Student: The target is a winged helix-turn-helix transcriptional regulator from an unclassified Streptomyces, possibly just one domain of it.

Target sequence: MMRSRARDLNVCGVTAAIVVIDGKWKTALLWLLESGPHRPAELRRKLPGLSEKVLTQALREMETDGLVHREVHDVLPLKTVYSLTDFGRDLAEALAPLSDWGHRRLEKLAETETRAGAETEIETEAARSAS

Starting binder, a 94-residue minibinder: SKEEFKKDLKKLIEYIKDVVNDGSISEEEAFKRARDYFIDFIKKHLGTDDNKKVISDIKESIDDFEERFLENGISEEKIEKFKDALKKWIKENK

Structure prediction before any mutation:
Amino acid sequence: MMRSRARDLNVCGVTAAIVVIDGKWKTALLWLLESGPHRPAELRRKLPGLSEKVLTQALREMETDGLVHREVHDVLPLKTVYSLTDFGRDLAEALAPLSDWGHRRLEKLAETETRAGAETEIETEAARSAS
Amino acid sequence: SKEEFKKDLKKLIEYIKDVVNDGSISEEEAFKRARDYFIDFIKKHLGTDDNKKVISDIKESIDDFEERFLENGISEEKIEKFKDALKKWIKENK
């Protein structure tokens, strides 16, 4: 069977992985759930700014993609617990090298901001000297 | 029973959804009815009218109920108003 990179972009392994973690919150949810099962309230408390609506939608999508398992205790007190599937845990592990790369990128950005600040100070001193 | 709880939970969610979206009654009355039905559901399935136990259960489980409401199409705005009605009841019945 013939393959072309342009024709098979949707079957590219990296593209397939990125699609299931697309969005602001899914990687954070994945890593929180790697530490153990969580109730919705626990996830929201650990992720300030995450609304219940956005959390619910993200978890539903992750369940559809086979990354999380939802256990519902249909008694009072009503309780829903989310945990990683084996597939979700495999993804979390596969993301560790990418996280390391991301942290190194943040270091580079901090270095760029420091260099930009030094350049501004040099420019200010040069302007003062030319006056 | 577990089967009865599931059926009653489905009815609870449908009732709340219908009443908070019913344009023929005032908003205040809608959320009062939704709140009262919810509290009756809690009392039935806890098997008690003890307000301290009811309040404890509500505080323990309200976020889990909110998730179920969202999944069933009750808007975030309506859920916040429902929770406000619950907070008022909790204050009055502590």

Where do they meet?

Tutor: All structures and binding effects here are inferred by computation, not observed. The target offers a loop from Asp74 to Leu78, whose Leu76 lies against binder helices 1, 2 and 3. Binder helix 3 also runs past the target's loop residue Arg39, strand residues Arg70, Thr80 and Tyr82, and helical residues Glu52 and Thr56. Each candidate is compared with the running best, initially this starting design.

Student: Is the Glu60→Gln variant predicted to bind worse than the running best?

Tutor: No, it is about equivalent. In helix 3, glutamine loses glutamate's salt bridge to target Arg39 but keeps the backbone hydrogen bond to that residue and the contact with target Pro77. The charge seems dispensable here. The starting design stays.

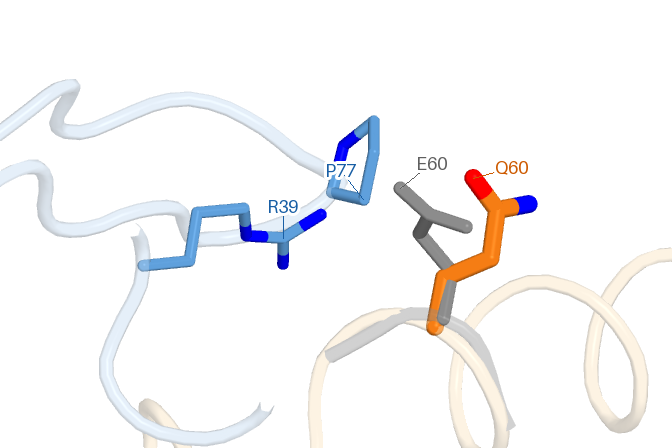
Binder Glu60→Gln beside target Arg39 and Pro77, with the old side chain gray, the new one orange and target residues blue. Throughout, dashed lines are the polar contacts of just the one model drawn; the discussion ignores those that don't recur across predictions.

Student: What happens to predicted binding with Phe5→Leu, Leu9→Met and Phe65→Ala together?

Tutor: It likely goes down. In helix 1, Leu5 loses the phenylalanine's reach to target Leu78, although Met9 now meets that residue. In helix 3, Ala65 gives up target Leu76 and only grazes Leu78. Losing two rings probably thins the hydrophobic cover over the loop, but the substitutions' effects cannot be separated.

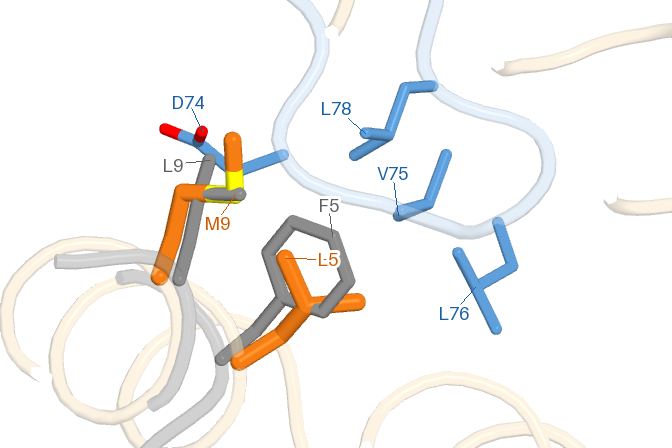
Binder Phe5→Leu and Leu9→Met with target Asp74, Val75, Leu76 and Leu78.

Student: Suppose Leu46→Tyr were present. Would we expect a poorer binder?

Tutor: Yes, a far poorer one. Leu46, in helix 2, rests against target Leu76, and with tyrosine the complex cannot be modelled reliably. A larger ring with a polar hydroxyl may not fit this nonpolar spot.

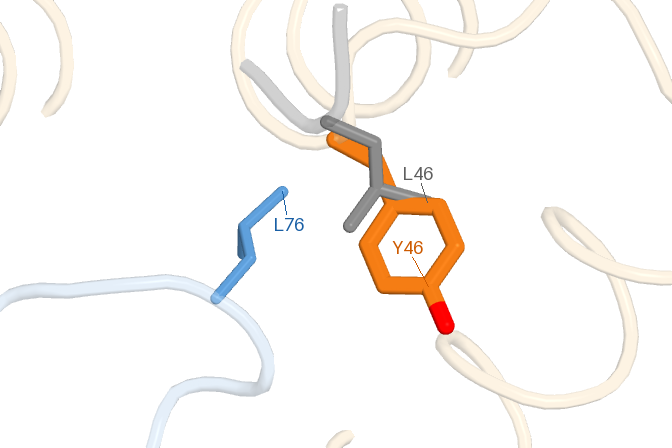
Binder Leu46→Tyr next to target Leu76.

Student: If the binder carried Ile42→Phe, Glu60→Gln and Glu76→Gln, would its predicted binding get stronger?

Tutor: No, it would weaken, and the binder's placement becomes uncertain. Originally, Ile42 in helix 2 touches target Leu76, and Glu76 in helix 4 touches target Lys53. Gln60 was tolerated alone, so suspicion falls on the other two, perhaps on crowding by the new ring.

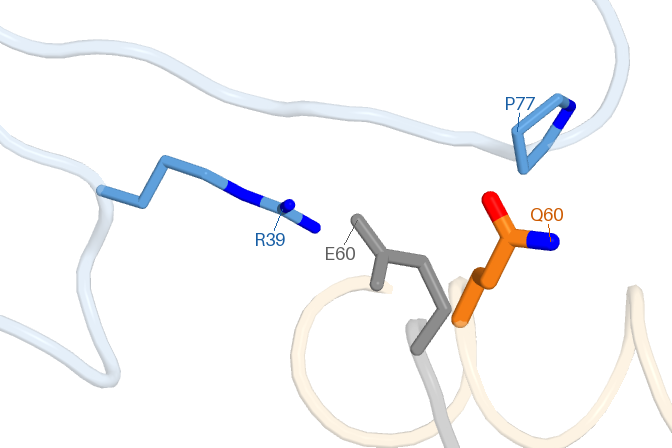
Binder Glu60→Gln, one of this candidate's substitutions, with target Arg39 and Pro77.

Student: Is a variant with His45→Phe, Asp64→Gln and Glu67→Phe computed to bind worse?

Tutor: Yes, far worse, with no trustworthy arrangement. His45, in helix 2, borders target Leu76. In helix 3, Asp64 pairs with target Arg39 and hydrogen-bonds to the Thr80 backbone, while Glu67 pairs with target Arg70 and hydrogen-bonds to Tyr82. Removing both acids could undo this network, though no single substitution can be blamed.

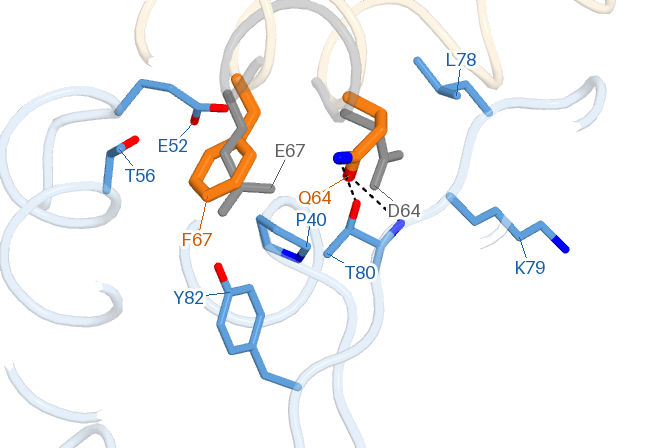
Binder Asp64→Gln and Glu67→Phe among target Pro40, Glu52, Thr56, Leu78, Lys79, Thr80 and Tyr82.

Student: What happens to modelled binding in the Arg68→Met variant?

Tutor: It likely falls. Arg68, in helix 3, forms a salt bridge with target Asp74 while sitting near the like charge of target Arg70. Methionine removes both interactions and touches target Leu78 instead. The bridge appears to be worth more than that relief and the new contact.

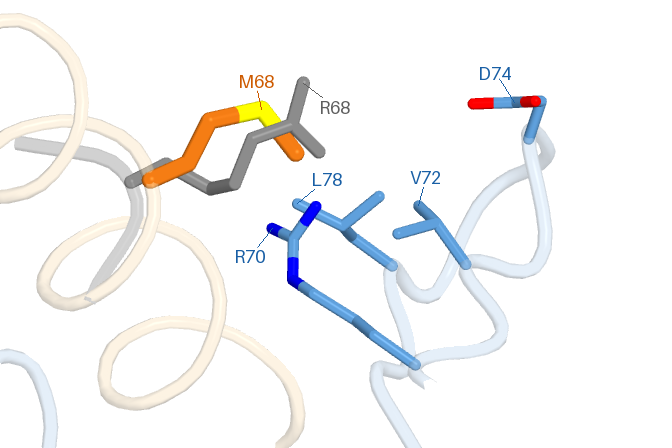
Binder Arg68→Met with target Arg70, Val72, Asp74 and Leu78.

Student: Suppose Ile42→Arg were present. Would the prediction be for a poorer binder?

Tutor: Yes, a much poorer one, with no dependable pose. A long, charged side chain replaces the compact hydrophobic one beside target Leu76. Together with the earlier phenylalanine candidate, this suggests limited room at position 42, and burying a charge would add to the cost.

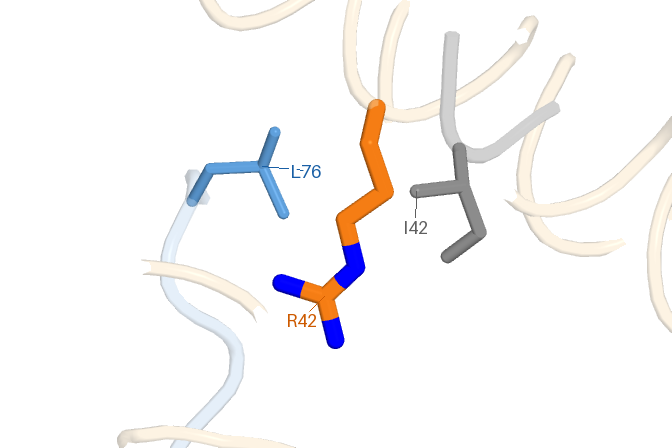
Binder Ile42→Arg next to target Leu76.

Student: With Phe5→Tyr, Ser61→Asp and Phe65→Met, would computed binding get stronger?

Tutor: No, it would weaken sharply, and the docking is unresolved. All three original residues line the target loop, with Ser61 of helix 3 against target Pro77 and Leu78. Adding a hydroxyl and a charge by this largely nonpolar surface may be costly, as may losing the Phe65 ring.

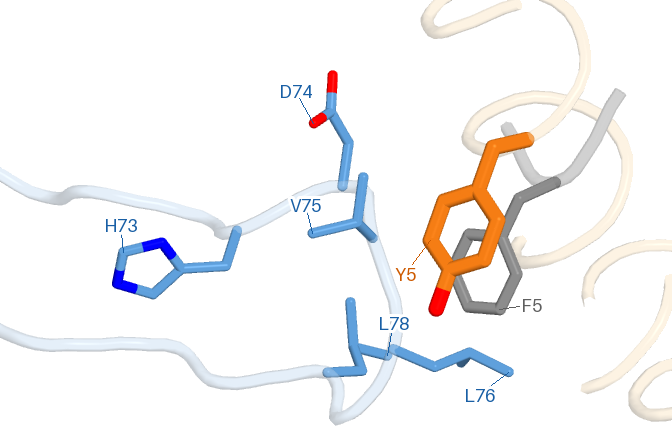
Binder Phe5→Tyr with target His73, Asp74, Val75, Leu76 and Leu78.

Student: Is the Arg68→Ser variant predicted to be worse than the running best?

Tutor: Yes, it is worse, and its pose is uncertain. Serine is short and, like methionine, uncharged. Both results fit the idea that this position needs a positive charge within reach of target Asp74.

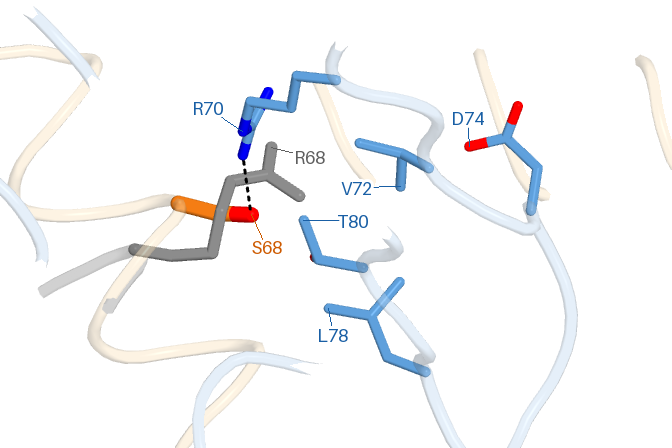
Binder Arg68→Ser with target Arg70, Val72, Asp74, Leu78 and Thr80.

Student: What happens to predicted binding with Glu71→Arg?

Tutor: It likely goes up a great deal, and this becomes the running best. In helix 3, Glu71 touched target Thr56 and paired with target Arg70. Arginine keeps the Thr56 contact and, on the target, gains a salt bridge to Glu63, a hydrogen bond to Tyr82 and a backbone hydrogen bond with Arg60. These gains, or simply losing an acid near target Glu63, may outweigh the like charges of target Arg60 and Arg70.

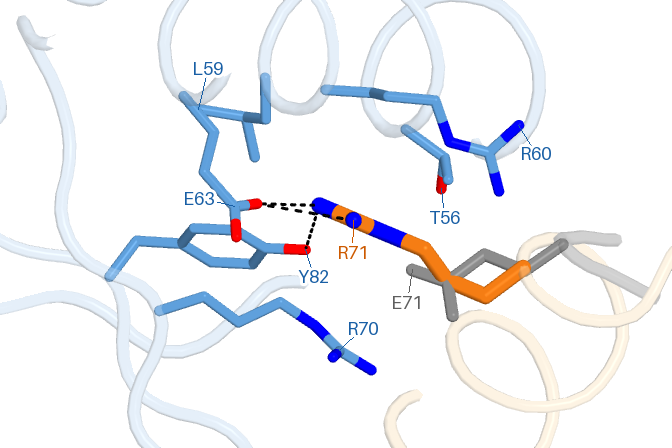
Binder Glu71→Arg with target Thr56, Leu59, Arg60, Glu63, Arg70 and Tyr82.

Student: Suppose Phe41→Ala were added to that design. Would we expect a poorer binder?

Tutor: Yes, a far poorer one. Phe41, in helix 2, only brushes target Leu76, and alanine makes no lasting contact. Yet binder Phe5 also loses target Asp74, Val75 and Leu78, and new polar contacts elsewhere do not compensate. The Phe41 ring probably supports the binder's loop-facing surface from within.

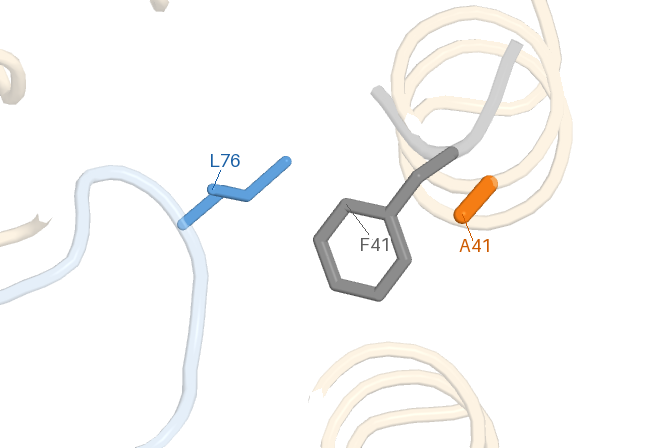
Binder Phe41→Ala near target Leu76.

Student: If the binder carried Glu66→Asp, would its predicted binding get stronger?

Tutor: No, it would weaken. Either acid at this helix 3 position sits against target Glu52, so the local contacts do not explain the drop. Elsewhere some contacts form, but binder Asp64 loses target Leu78 and Lys79, and binder Phe65 loses target Leu76. The helix may be seated differently.

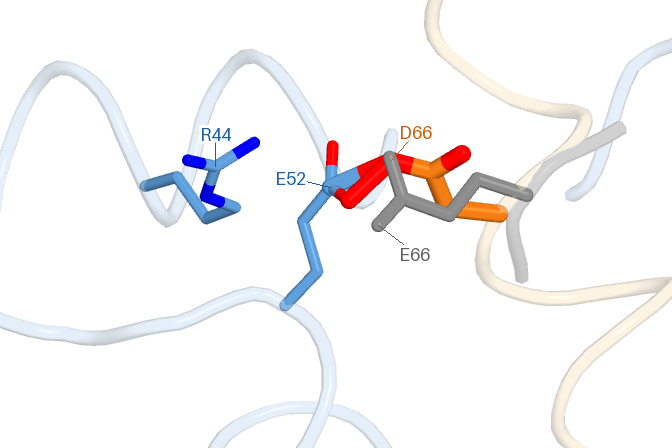
Binder Glu66→Asp with target Arg44 and Glu52.

Student: Is a variant with Lys6→Asp, Asp57→Glu and Asp64→Ile computed to bind worse?

Tutor: Yes, far worse, with no reliable complex. Lys6, in helix 1, touches target Asp74, where an acid could be repelled. Asp57, in helix 3, lies against target Leu76 and Pro77, and isoleucine cannot make Asp64's polar bonds. Any of these could contribute.

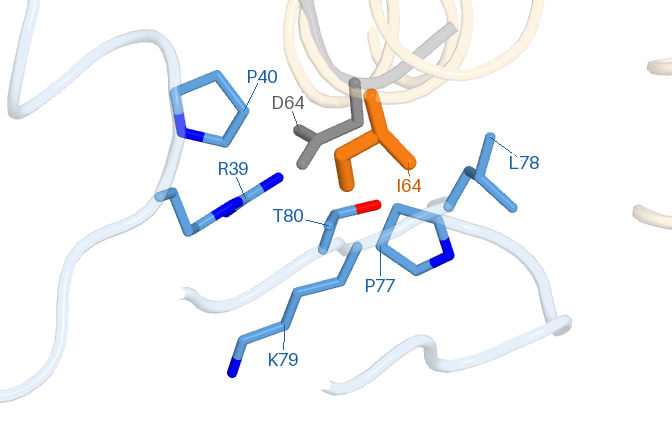
Binder Asp64→Ile, laid onto the earlier design's pose, with target Arg39, Pro40, Pro77, Leu78, Lys79 and Thr80.

Student: What happens to modelled binding in the Glu67→Lys variant?

Tutor: It likely drops steeply, and no convincing pose emerges. Glu67 lies against target Pro40 and Thr80 while bonding to target Arg70 and Tyr82. Lysine, like the earlier phenylalanine, cannot pair with Arg70, and it may repel it too.

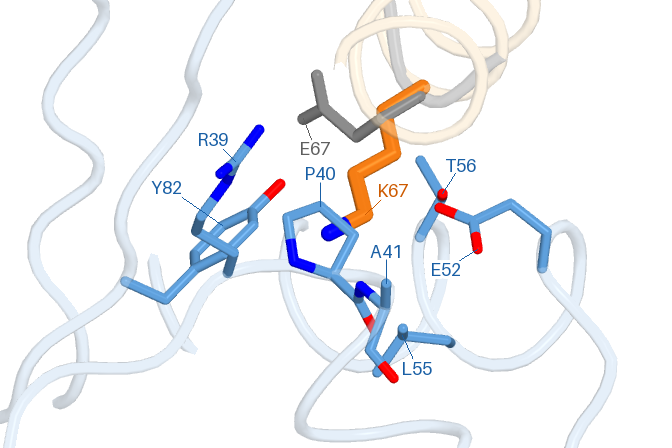
Binder Glu67→Lys, laid onto the earlier design's pose, with target Arg39, Pro40, Ala41, Glu52, Leu55, Thr56 and Tyr82.

Student: Suppose Asp64→Ile were present alone. Would we expect a poorer binder?

Tutor: Yes, a far poorer one, again without a dependable placement. So this substitution alone is enough for a large predicted loss. Although Asp64 touches target Leu78 and Lys79, its bonds to target Arg39 and the Thr80 backbone seem to be what counts.

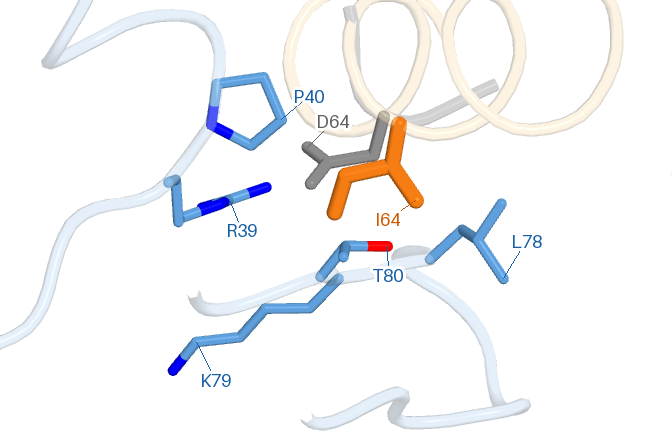
Binder Asp64→Ile, laid onto the earlier design's pose, with target Arg39, Pro40, Leu78, Lys79 and Thr80.

Student: With Phe5→Val, His45→Glu and Glu60→Asp, would predicted binding get stronger?

Tutor: No, it would weaken greatly. Val5 retains only target Asp74, losing Val75, Leu76 and Leu78. Glu45 still touches target Leu76 but brings a charge to it. Asp60 keeps the backbone hydrogen bond to target Arg39 while losing the salt bridge and the Pro77 contact. Reduced cover of the loop is a plausible shared cause.

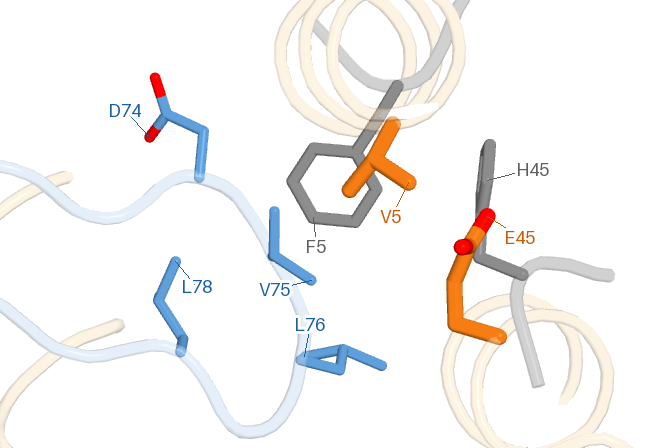
Binder Phe5→Val and His45→Glu with target Asp74, Val75, Leu76 and Leu78.

Student: Is a variant with Glu66→Ala, Arg71→Val and Glu76→Ala predicted to bind worse than the running best?

Tutor: No, it is better, and it takes over as the running best. Ala66 removes the like charge beside target Glu52, which now pairs with binder Lys83. Val71 keeps only a contact with target Arg60, shedding arginine's polar bonds and its repulsions. Ala76 still touches target Lys53, and binder Glu67 gains a hydrogen bond to target Thr80. Less charge conflict may explain the gain, but no one substitution can claim it. Arg71's bonds are evidently not essential in this combination.

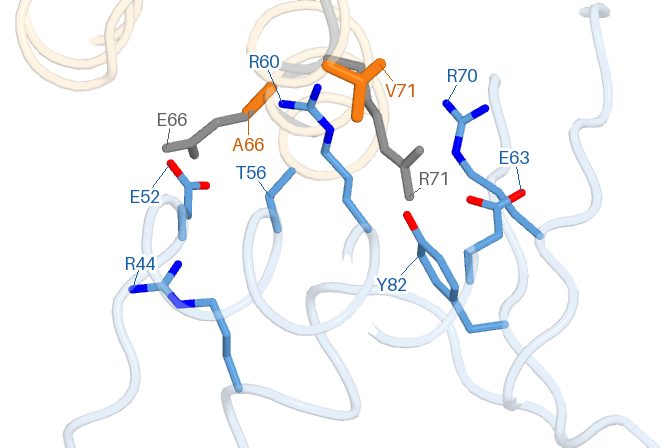
Binder Arg71→Val and Glu66→Ala with target Arg44, Glu52, Thr56, Arg60, Glu63, Arg70 and Tyr82.

Student: What happens to computed binding if Asp57→Arg is added?

Tutor: It likely goes far down. Arginine still touches target Leu76 and Pro77, but binder Leu46 loses the former, binder Ser61 loses the latter, and binder Glu60 loses its bridge to target Arg39. A longer side chain may displace the loop, which would also fit the earlier candidate containing Glu57.

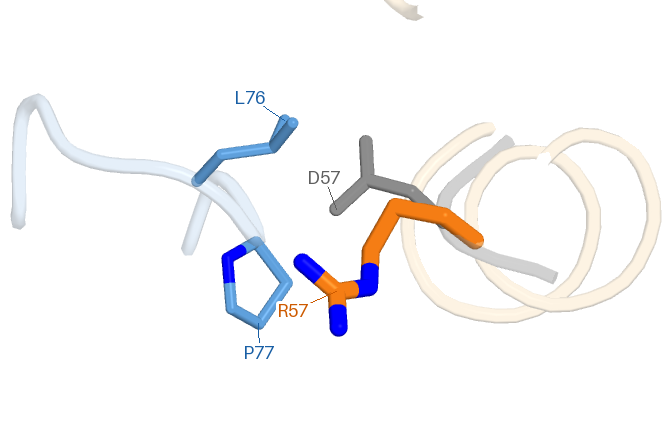
Binder Asp57→Arg with target Leu76 and Pro77.

Student: Suppose Asp64→Tyr were present. Would we expect a poorer binder?

Tutor: Yes, a far poorer one, whose position cannot be modelled with confidence. Tyrosine, like glutamine and isoleucine, is larger than aspartate and uncharged. The space between target Arg39 and the Thr80 backbone appears to suit a short acid.

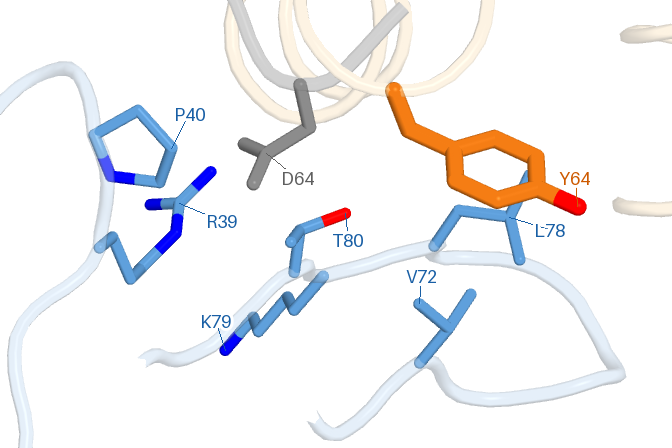
Binder Asp64→Tyr with target Arg39, Pro40, Val72, Leu78, Lys79 and Thr80.

Student: Which design is best overall?

Tutor: The one carrying Glu66→Ala, Glu71→Val and Glu76→Ala relative to the start. It is predicted to bind far better than the starting design, with a confidently modelled interface.

Final sequence: SKEEFKKDLKKLIEYIKDVVNDGSISEEEAFKRARDYFIDFIKKHLGTDDNKKVISDIKESIDDFAERFLVNGISAEKIEKFKDALKKWIKENK

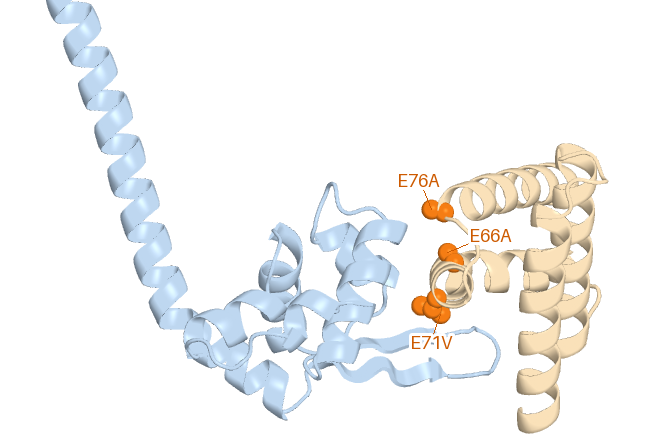
The whole final complex, with the target pale blue, the binder pale orange and side chains that differ from the start as orange spheres.

Student: So what does this target want from a binder?

Tutor: The predictions favor a close hydrophobic fit around the target loop, especially Leu76 and Leu78. Binder Ile42 and Leu46 supply compact nonpolar side chains, with Phe41 apparently supporting the surface and a short Asp57 at its edge. Phe5, His45, Ser61 and Phe65 complete the lining, though these four were changed only in combinations.

They also favor specific charges along helix 3: a short acid at 64 for target Arg39 and the Thr80 backbone, glutamate at 67 for target Arg70 and Tyr82, and arginine at 68 for target Asp74. Position 60 accepts glutamine. At 71, arginine is favored over glutamate, and valine does well alongside alanines at 66 and 76.

The things to avoid are extra bulk or new charge against target Leu76, removing the Phe41 ring, losing the charges at binder positions 64, 67 and 68, and probably an acid facing target Glu52.